# Designing a minibinder for a bacterial SWIM-type domain-containing protein

Target sequence: MAKTKATQPKIPAARTEWDDFLDGARGVSDSAKLAKALTMLRGEKFQLYADVQPEFVCGVVRSQSSGSRVYACRLANDGKYSCCTQNLIQCVVSRGSPCKHLLVLVVGLVKAGHLAPATALEWLRGARKKGLTADGYKPDKDVVTATFLKYKGMEAGEIDWRPTDTIPEDFYSA

Starting binder sequence: QRYIQASINPNKPAPPAFDNGKRLLPTDENIKRIAADIVELAPVQEDELKPYEFDPADLVYYKDENGIYRLLIILRKKPQ

Folding the sequences together gives this model.
Amino acid sequence: MAKTKATQPKIPAARTEWDDFLDGARGVSDSAKLAKALTMLRGEKFQLYADVQPEFVCGVVRSQSSGSRVYACRLANDGKYSCCTQNLIQCVVSRGSPCKHLLVLVVGLVKAGHLAPATALEWLRGARKKGLTADGYKPDKDVVTATFLKYKGMEAGEIDWRPTDTIPEDFYSA
Amino acid sequence: QRYIQASINPNKPAPPAFDNGKRLLPTDENIKRIAADIVELAPVQEDELKPYEFDPADLVYYKDENGIYRLLIILRKKPQ
């Protein structure tokens, strides 16, 4: 027994949650920086590590221009952000708004379903305000070091740096 | 020579992130790799360590009674 369904007229594709997010991101991001980040997301995998927390996201993003250069990226819920190498060489395009590396991290996490679109837009909006002054996008040495240690598979804060000229007294007695 | 004393707690892994996928098992190779990673990052925290380098063959480590790996990282001054 065959059932005939009514033929629906052709209509334009409905907007997706992703399309709505991209419209929002265009409203809170520098257009050139976002365009570069979207290009990176269509290409190779540039995000090497990501950590999504209630108060921030952080991660590591590979350079387009150097196969070995990587950037620690962070965006906090108050809008403070940063992007720099492990030697604290700051991404120079961070002034005023998140750079392409940080946008690759944030936008990529939304695309993958790991960061809520509304949360990302709220934090990116805060970053536009924080990017107006250098303190808003200045990297924190301890935070950057922790991010790279997490990327390399170690938990920051479990590593004590005790440089010394001699073998520590308690090393062999434990 | 200089030294770094370090510890690795395998019971407190890095937070999961999408596509990071990699969990470090405490093999001899991975402990040596972690030591090298520490040495790469240590000069960011301690400028005095910048002229030093690490040979992974020099690593001394053991697992303590709480399951924490204790590392002695031996640093030699780089040649001029």

All structures and binding outcomes here are computer predictions, not measurements.

## Arginine 2 to lysine, serine 7 to arginine, isoleucine 38 to leucine

In the binder's first strand, Arg2 forms a salt bridge with target Asp165, and Ser7 grazes target residues 158–160. Ile38, in the binder's first helix, rests on target Ile159 and Trp161. How do these replacements compare with the parent, the best design so far?

Predicted binding is weaker. No reliable bound structure emerges, so the cause cannot be traced.

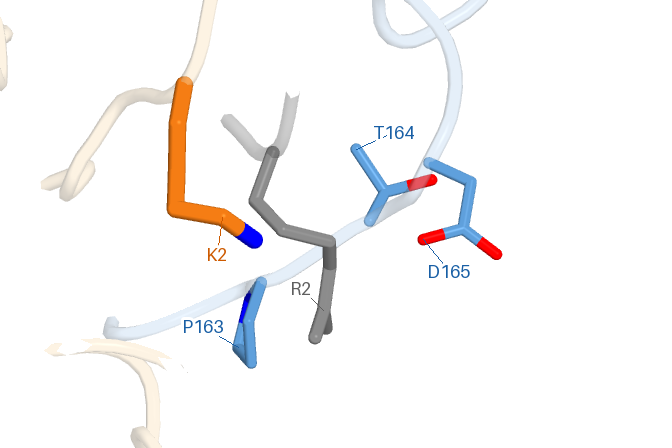
Arginine 2 to lysine, overlaid on the parent's pose near target Asp165, with the old side chain gray, the new one orange and the target blue. Throughout, dashed lines are the polar contacts of just the one model drawn; a bond that most other predictions lack is treated as absent in the text.

## Phenylalanine 18 to leucine, aspartate 19 to proline

The binder's loop residue Phe18 lies against target Gln47, Ala50, Leu109, Ala112 and His114, while its neighbor Asp19 has no stable contact. What follows from a smaller side chain and a stiffer backbone?

This design is a poorer predicted binder. Its placement is too uncertain to explain why, and the starting sequence remains the parent.

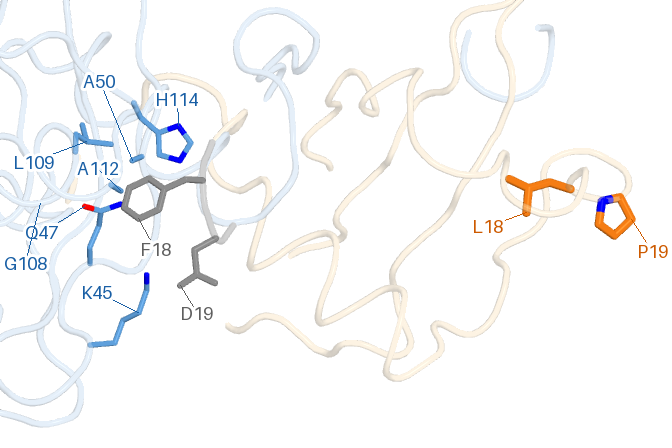
Phenylalanine 18 to leucine and aspartate 19 to proline, overlaid on the parent's pose near target Gln47, Ala50 and Leu109.

## Glutamine 5 to glutamate, leucine 25 to alanine, glutamate 40 to glutamine

The binder's strand residue Gln5 hydrogen-bonds to target Arg162 and touches Pro168. Its helical Glu40 engages target Gln86 and Lys152, and its loop residue Leu25 has no steady partner. What does relocating a negative charge do?

The design is predicted to bind more tightly and becomes the parent. Binder Glu5 gains a salt bridge and a backbone hydrogen bond with target Arg162, and binder Arg70 pairs with target Asp170. These gains may outweigh Glu5's closeness to the like-charged Asp170 and the salt bridge lost at position 40, though no replacement is tested alone.

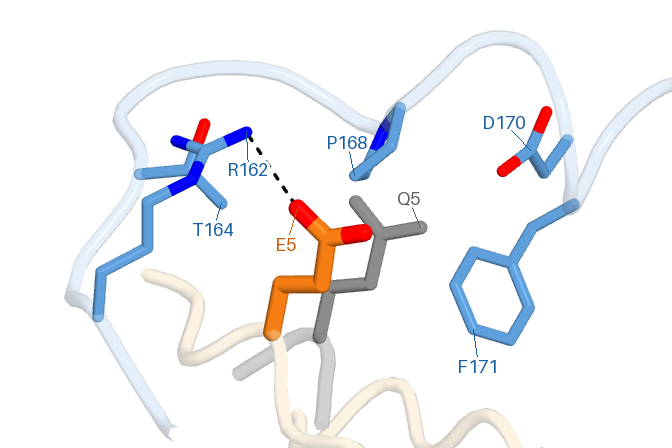
Glutamine 5 to glutamate, with target Arg162, Pro168 and Asp170.

## Lysine 12 to isoleucine, glutamine 40 to methionine

The binder's loop residue Lys12 packs against target Glu158 and shares a backbone hydrogen bond with it. Binder Gln40 brushes target Gln86. How do nonpolar side chains fare here?

The pair is computed to be unfavorable. Binder Ile12 keeps the packing but loses the hydrogen bond, and Met40 finds no lasting contact. Both sites probably suit polar residues better.

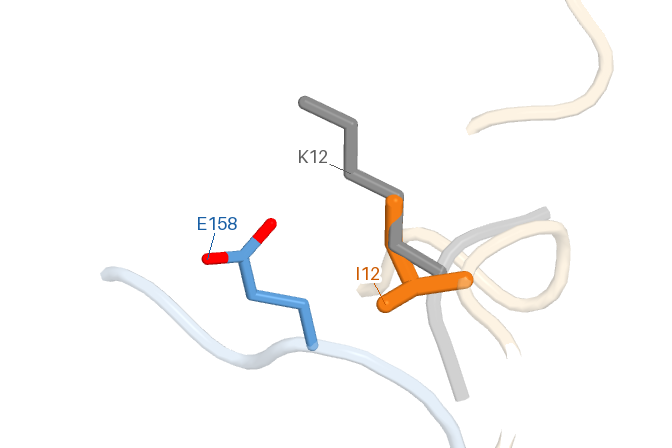
Lysine 12 to isoleucine beside target Glu158, with the parent overlaid on the new pose.

## Asparagine 20 to glycine, proline 43 to phenylalanine, glutamate 46 to phenylalanine

In the binder's loops, Asn20 skims target Lys45, Gln47 and Leu48, and Glu46 rests on target Pro163. The binder's helical Pro43 makes no steady contact. What comes of a glycine and two aromatic rings?

Predicted binding is much stronger, and all three replacements pass into the next parent. Binder Gly20 forms a backbone hydrogen bond with target Gln47, perhaps because glycine lets the loop bend closer. Binder Phe46 offers target Pro163 a nonpolar face, while Phe43 stays out of the interface. Their separate contributions are unknown.

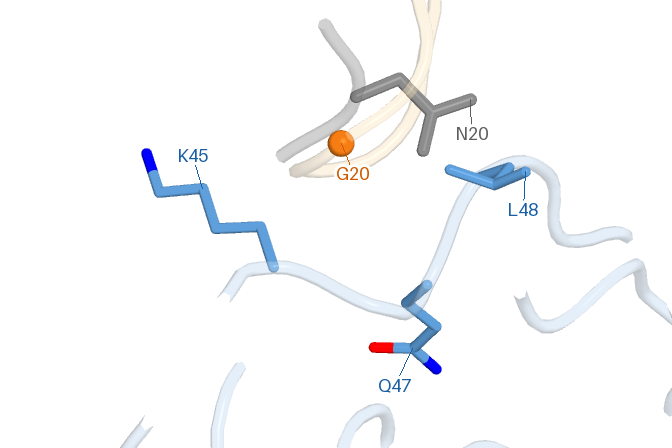
Asparagine 20 to glycine near target Lys45, Gln47 and Leu48, with the parent overlaid on the new pose.

## Isoleucine 4 to aspartate, glutamate 5 to aspartate, phenylalanine 18 to leucine

Binder Ile4 packs on target Trp161, binder Glu5 pairs with target Arg162, and binder Phe18 still reaches target Leu109 and His114. How does the interface respond to these replacements?

The result is a far poorer predicted binder, with no dependable pose. Aspartate is poorly suited to strands and to covering a tryptophan, which may contribute.

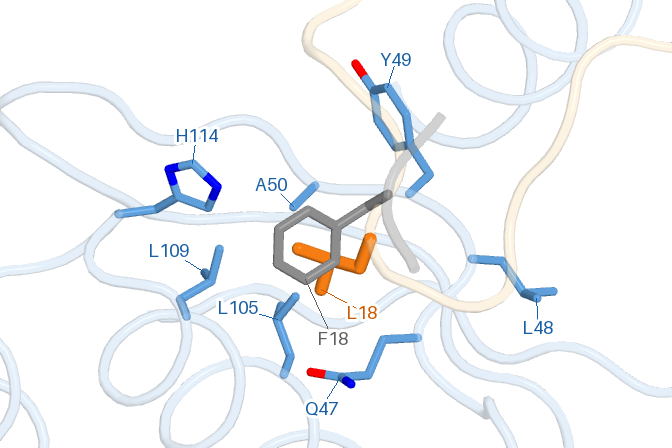
Phenylalanine 18 to leucine, with target Gln47, Ala50, Leu109 and His114.

## Leucine 24 to aspartate, glutamine 40 to asparagine, leucine 49 to glutamate

The binder's loop residue Leu24 holds target Glu155 through packing and a backbone hydrogen bond. Binder Gln40 hydrogen-bonds to target Gln86, and binder Leu49 grazes target Pro163. What happens when both leucines become acids?

The design is predicted to bind much more weakly. Binder Asp24 loses its hold on target Glu155, plausibly through charge repulsion. Binder Asn40 switches to target Asn87, Glu49 has no stable partner, and Gly20 loses its bond to target Gln47.

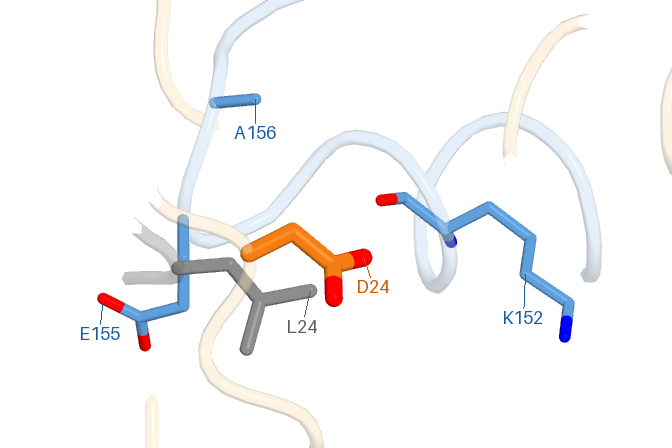
Leucine 24 to aspartate, with target Lys152, Glu155 and Ala156.

## Lysine 12 to tyrosine, glutamine 45 to aspartate, leucine 49 to methionine

Binder Lys12 now forms a salt bridge with target Glu158. The binder's helical Gln45 hydrogen-bonds to target Asp142 and Thr145, and its Leu49 lightly touches target Pro163. Which way does this set move the prediction?

It is computed to be strongly unfavorable. Binder Met49 packs on target Pro163, but Tyr12 cannot form the salt bridge. Binder Asp45 loses its hydrogen bonds and puts negative charge beside target Asp142, a likely penalty.

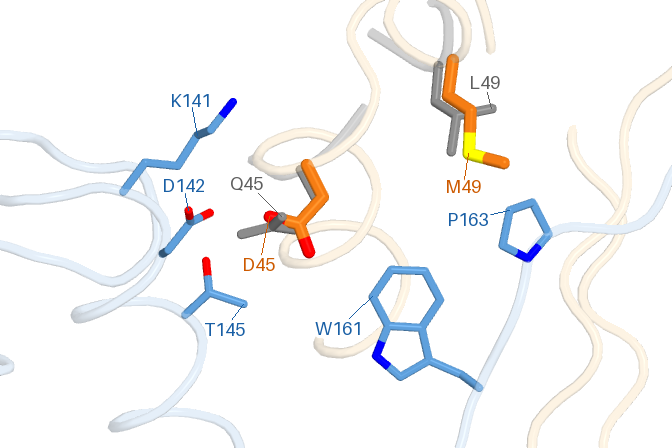
Glutamine 45 to aspartate and leucine 49 to methionine, with target Asp142, Thr145 and Pro163.

## Arginine 23 to lysine, aspartate 37 to arginine

The binder's loop residue Arg23 lies along target Glu155 and hydrogen-bonds to the backbone of Ala156. The binder's helical Asp37 bonds to target Gln86 and forms a salt bridge with Lys152. What is the effect of keeping one charge and reversing the other?

Predicted binding is far weaker, and the binder has no reliable placement. Repulsion between binder Arg37 and target Lys152 is a reasonable guess, but Lys23 may also matter.

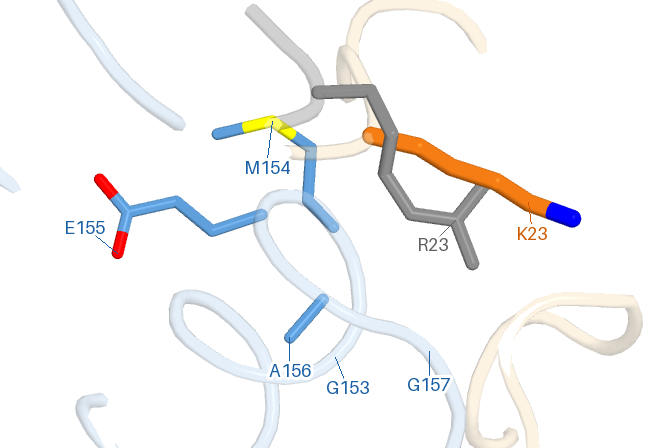
Arginine 23 to lysine, overlaid on the parent's pose near target Glu155 and Ala156.

## Tyrosine 3 to proline, glycine 20 to asparagine, glycine 21 to alanine

The binder's strand residue Tyr3 stretches along target residues 164–167, with a backbone bond to Thr164. Binder Gly20 bonds to target Gln47, and binder Gly21 skims target Gln47, Leu48 and Met154. What does a more constrained backbone do?

This is a much poorer predicted binder. Binder Pro3 keeps the bond but no longer packs on target Asp165 or Ile167. Binder Asn20 reaches target Gln47 through its side chain instead of its backbone, and Ala21 makes only light contact. Lost packing and reduced loop flexibility could both contribute.

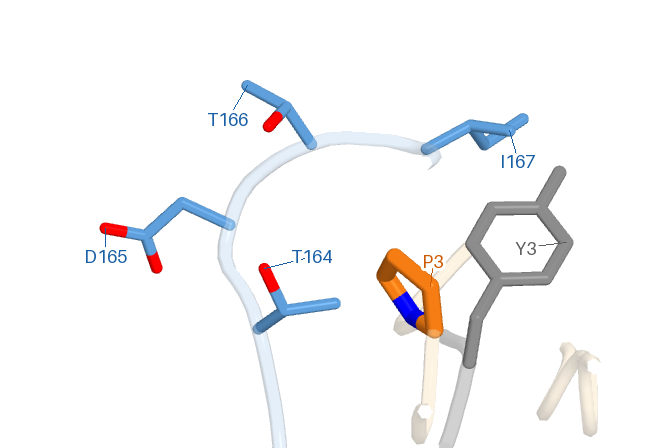
Tyrosine 3 to proline, with target Thr164, Asp165, Thr166 and Ile167.

## Isoleucine 34 to methionine, aspartate 37 to asparagine, leucine 41 to tryptophan

Along the binder's helix, Ile34 touches target Ala156, Asp37 pairs with target Lys152, and Leu41 sits on target Thr145 and Phe148. How does a bulkier, uncharged face perform?

The combination is computed to be highly unfavorable. Binder Met34 shifts to target Lys152 and Ile159, and binder Trp41 spreads to target Leu149, Lys152 and Trp161. Binder Asn37, however, loses the salt bridge. That loss, or crowding by the tryptophan, may outweigh the added packing.

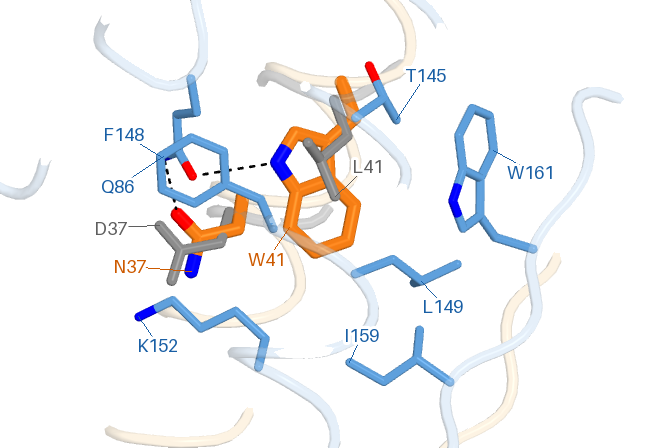
Leucine 41 to tryptophan and aspartate 37 to asparagine, with target Phe148, Lys152 and Trp161.

## Phenylalanine 18 to leucine and aspartate 19 to proline, beside glycine 20

Binder Phe18 contacts target Gln47, Ala50, Leu109 and His114, and binder Asp19 now touches target Lys45. What does this pair do in the current parent?

Here it gives a better predicted binder, which becomes the parent. Binder Leu18 lies along target residues 47–50 and gains a backbone hydrogen bond with Leu48. Binder Pro19 has little contact and may instead set the loop's shape. The same pair weakened predicted binding in the starting sequence, so context matters. The neighboring Gly20 is a plausible reason, though the parents differ elsewhere too.

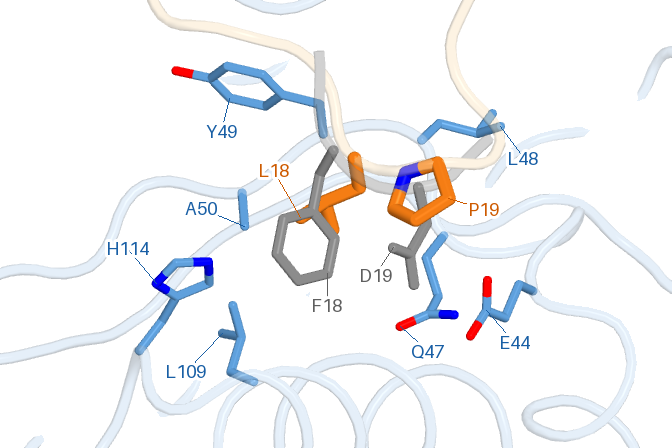
Phenylalanine 18 to leucine and aspartate 19 to proline, with target Gln47, Leu48, Tyr49 and Ala50.

## Tyrosine 3 to tryptophan, asparagine 9 to serine, arginine 70 to aspartate

In the binder's strands, Tyr3 covers target residues 164–167, Asn9 shares a backbone bond with target Glu158, and Arg70 grazes target Phe171. What do a larger ring and two shorter side chains bring?

The design is predicted to bind more weakly. Binder Trp3 and Ser9 keep the same contacts, and Asp70 gives up only a marginal one, so the contacts do not explain the decline.

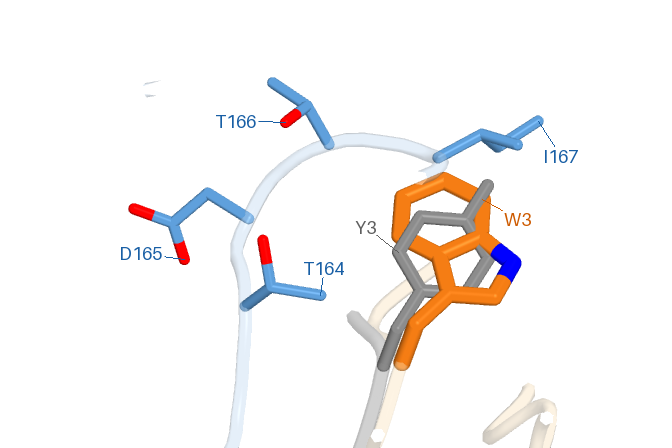
Tyrosine 3 to tryptophan, with target Thr164, Asp165, Thr166 and Ile167.

## Glycine 20 to alanine, glutamine 45 to tyrosine

Binder Gly20 now makes backbone hydrogen bonds with target Glu44 and Gln47, while binder Gln45 bonds to target Asp142 and Thr145. How does added bulk affect these sites?

Predicted binding becomes much weaker. Binder Ala20 loses both bonds, and Leu18 loses its bond to target Leu48, suggesting that even a methyl group disturbs the loop. Binder Tyr45 adds packing on target Lys141 and Trp161 but gives up the hydrogen bond to Thr145.

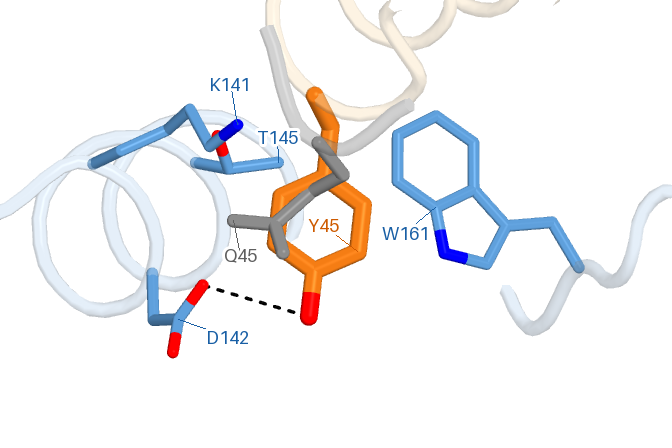
Glutamine 45 to tyrosine, with target Lys141, Asp142, Thr145 and Trp161.

## Leucine 18 to phenylalanine, glycine 20 to asparagine

Binder Leu18 and Gly20 bond backbone to backbone with target Leu48, Glu44 and Gln47. What happens when the original residues return around Pro19?

The reversal is computed to be very unfavorable. Binder Phe18 regains target Leu109 and His114 but loses the bond to Leu48, and binder Asn20 substitutes side-chain hydrogen bonds for backbone ones. Close backbone pairing seems to count for more than the ring's reach.

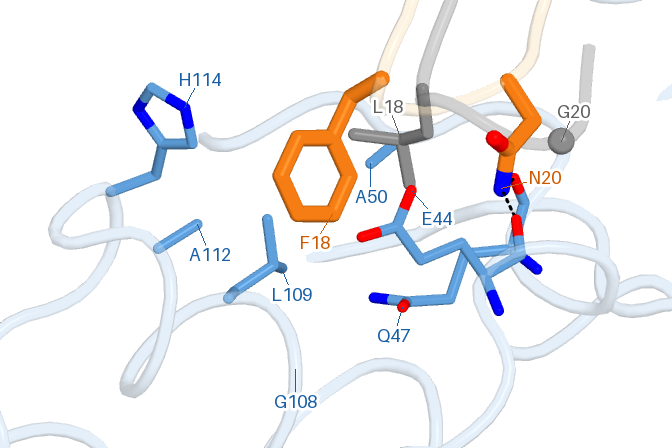
Leucine 18 to phenylalanine and glycine 20 to asparagine, with target Glu44, Gln47, Leu109 and His114.

## What the predictions favor

The best design carries Glu5, Leu18, Pro19, Gly20, Ala25, Gln40, Phe43 and Phe46. It has a confidently modelled interface and is predicted to bind far more tightly than the starting binder.

Final binder sequence: QRYIEASINPNKPAPPALPGGKRLAPTDENIKRIAADIVQLAFVQFDELKPYEFDPADLVYYKDENGIYRLLIILRKKPQ

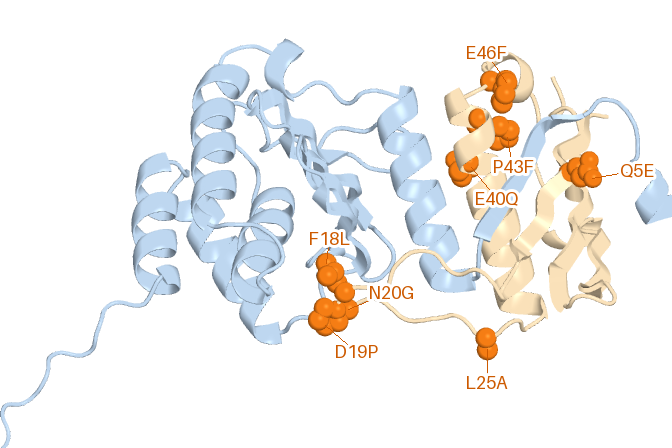
The final complex, with the target pale blue, the binder pale orange and the replaced side chains as orange spheres.

The predictions favor backbone pairing in two places. The binder's first strand runs along target residues 158–164, with an aromatic Tyr3 and an acidic Glu5 facing target Arg162. The binder's Leu18–Pro19–Gly20 loop fits against target residues 44–50, and every design that replaces this glycine is a much poorer predicted binder.

Nonpolar binder residues Ile4, Ile38 and Phe46 cover target Trp161, Leu41 meets target Thr145 and Leu149, and Val60, Tyr62 and Leu72 surround target Phe171. Polar partners complete the fit: binder Asp37 for target Lys152, Lys12 for target Glu158, and Gln45 for target Asp142 and Thr145.

Because the replacements come in groups, advice on single positions is inference. The predictions lean against acids at binder positions 4, 24 and 45, losing the negative charge at 37, and adding large rings at 41 or 45 merely to gain contact.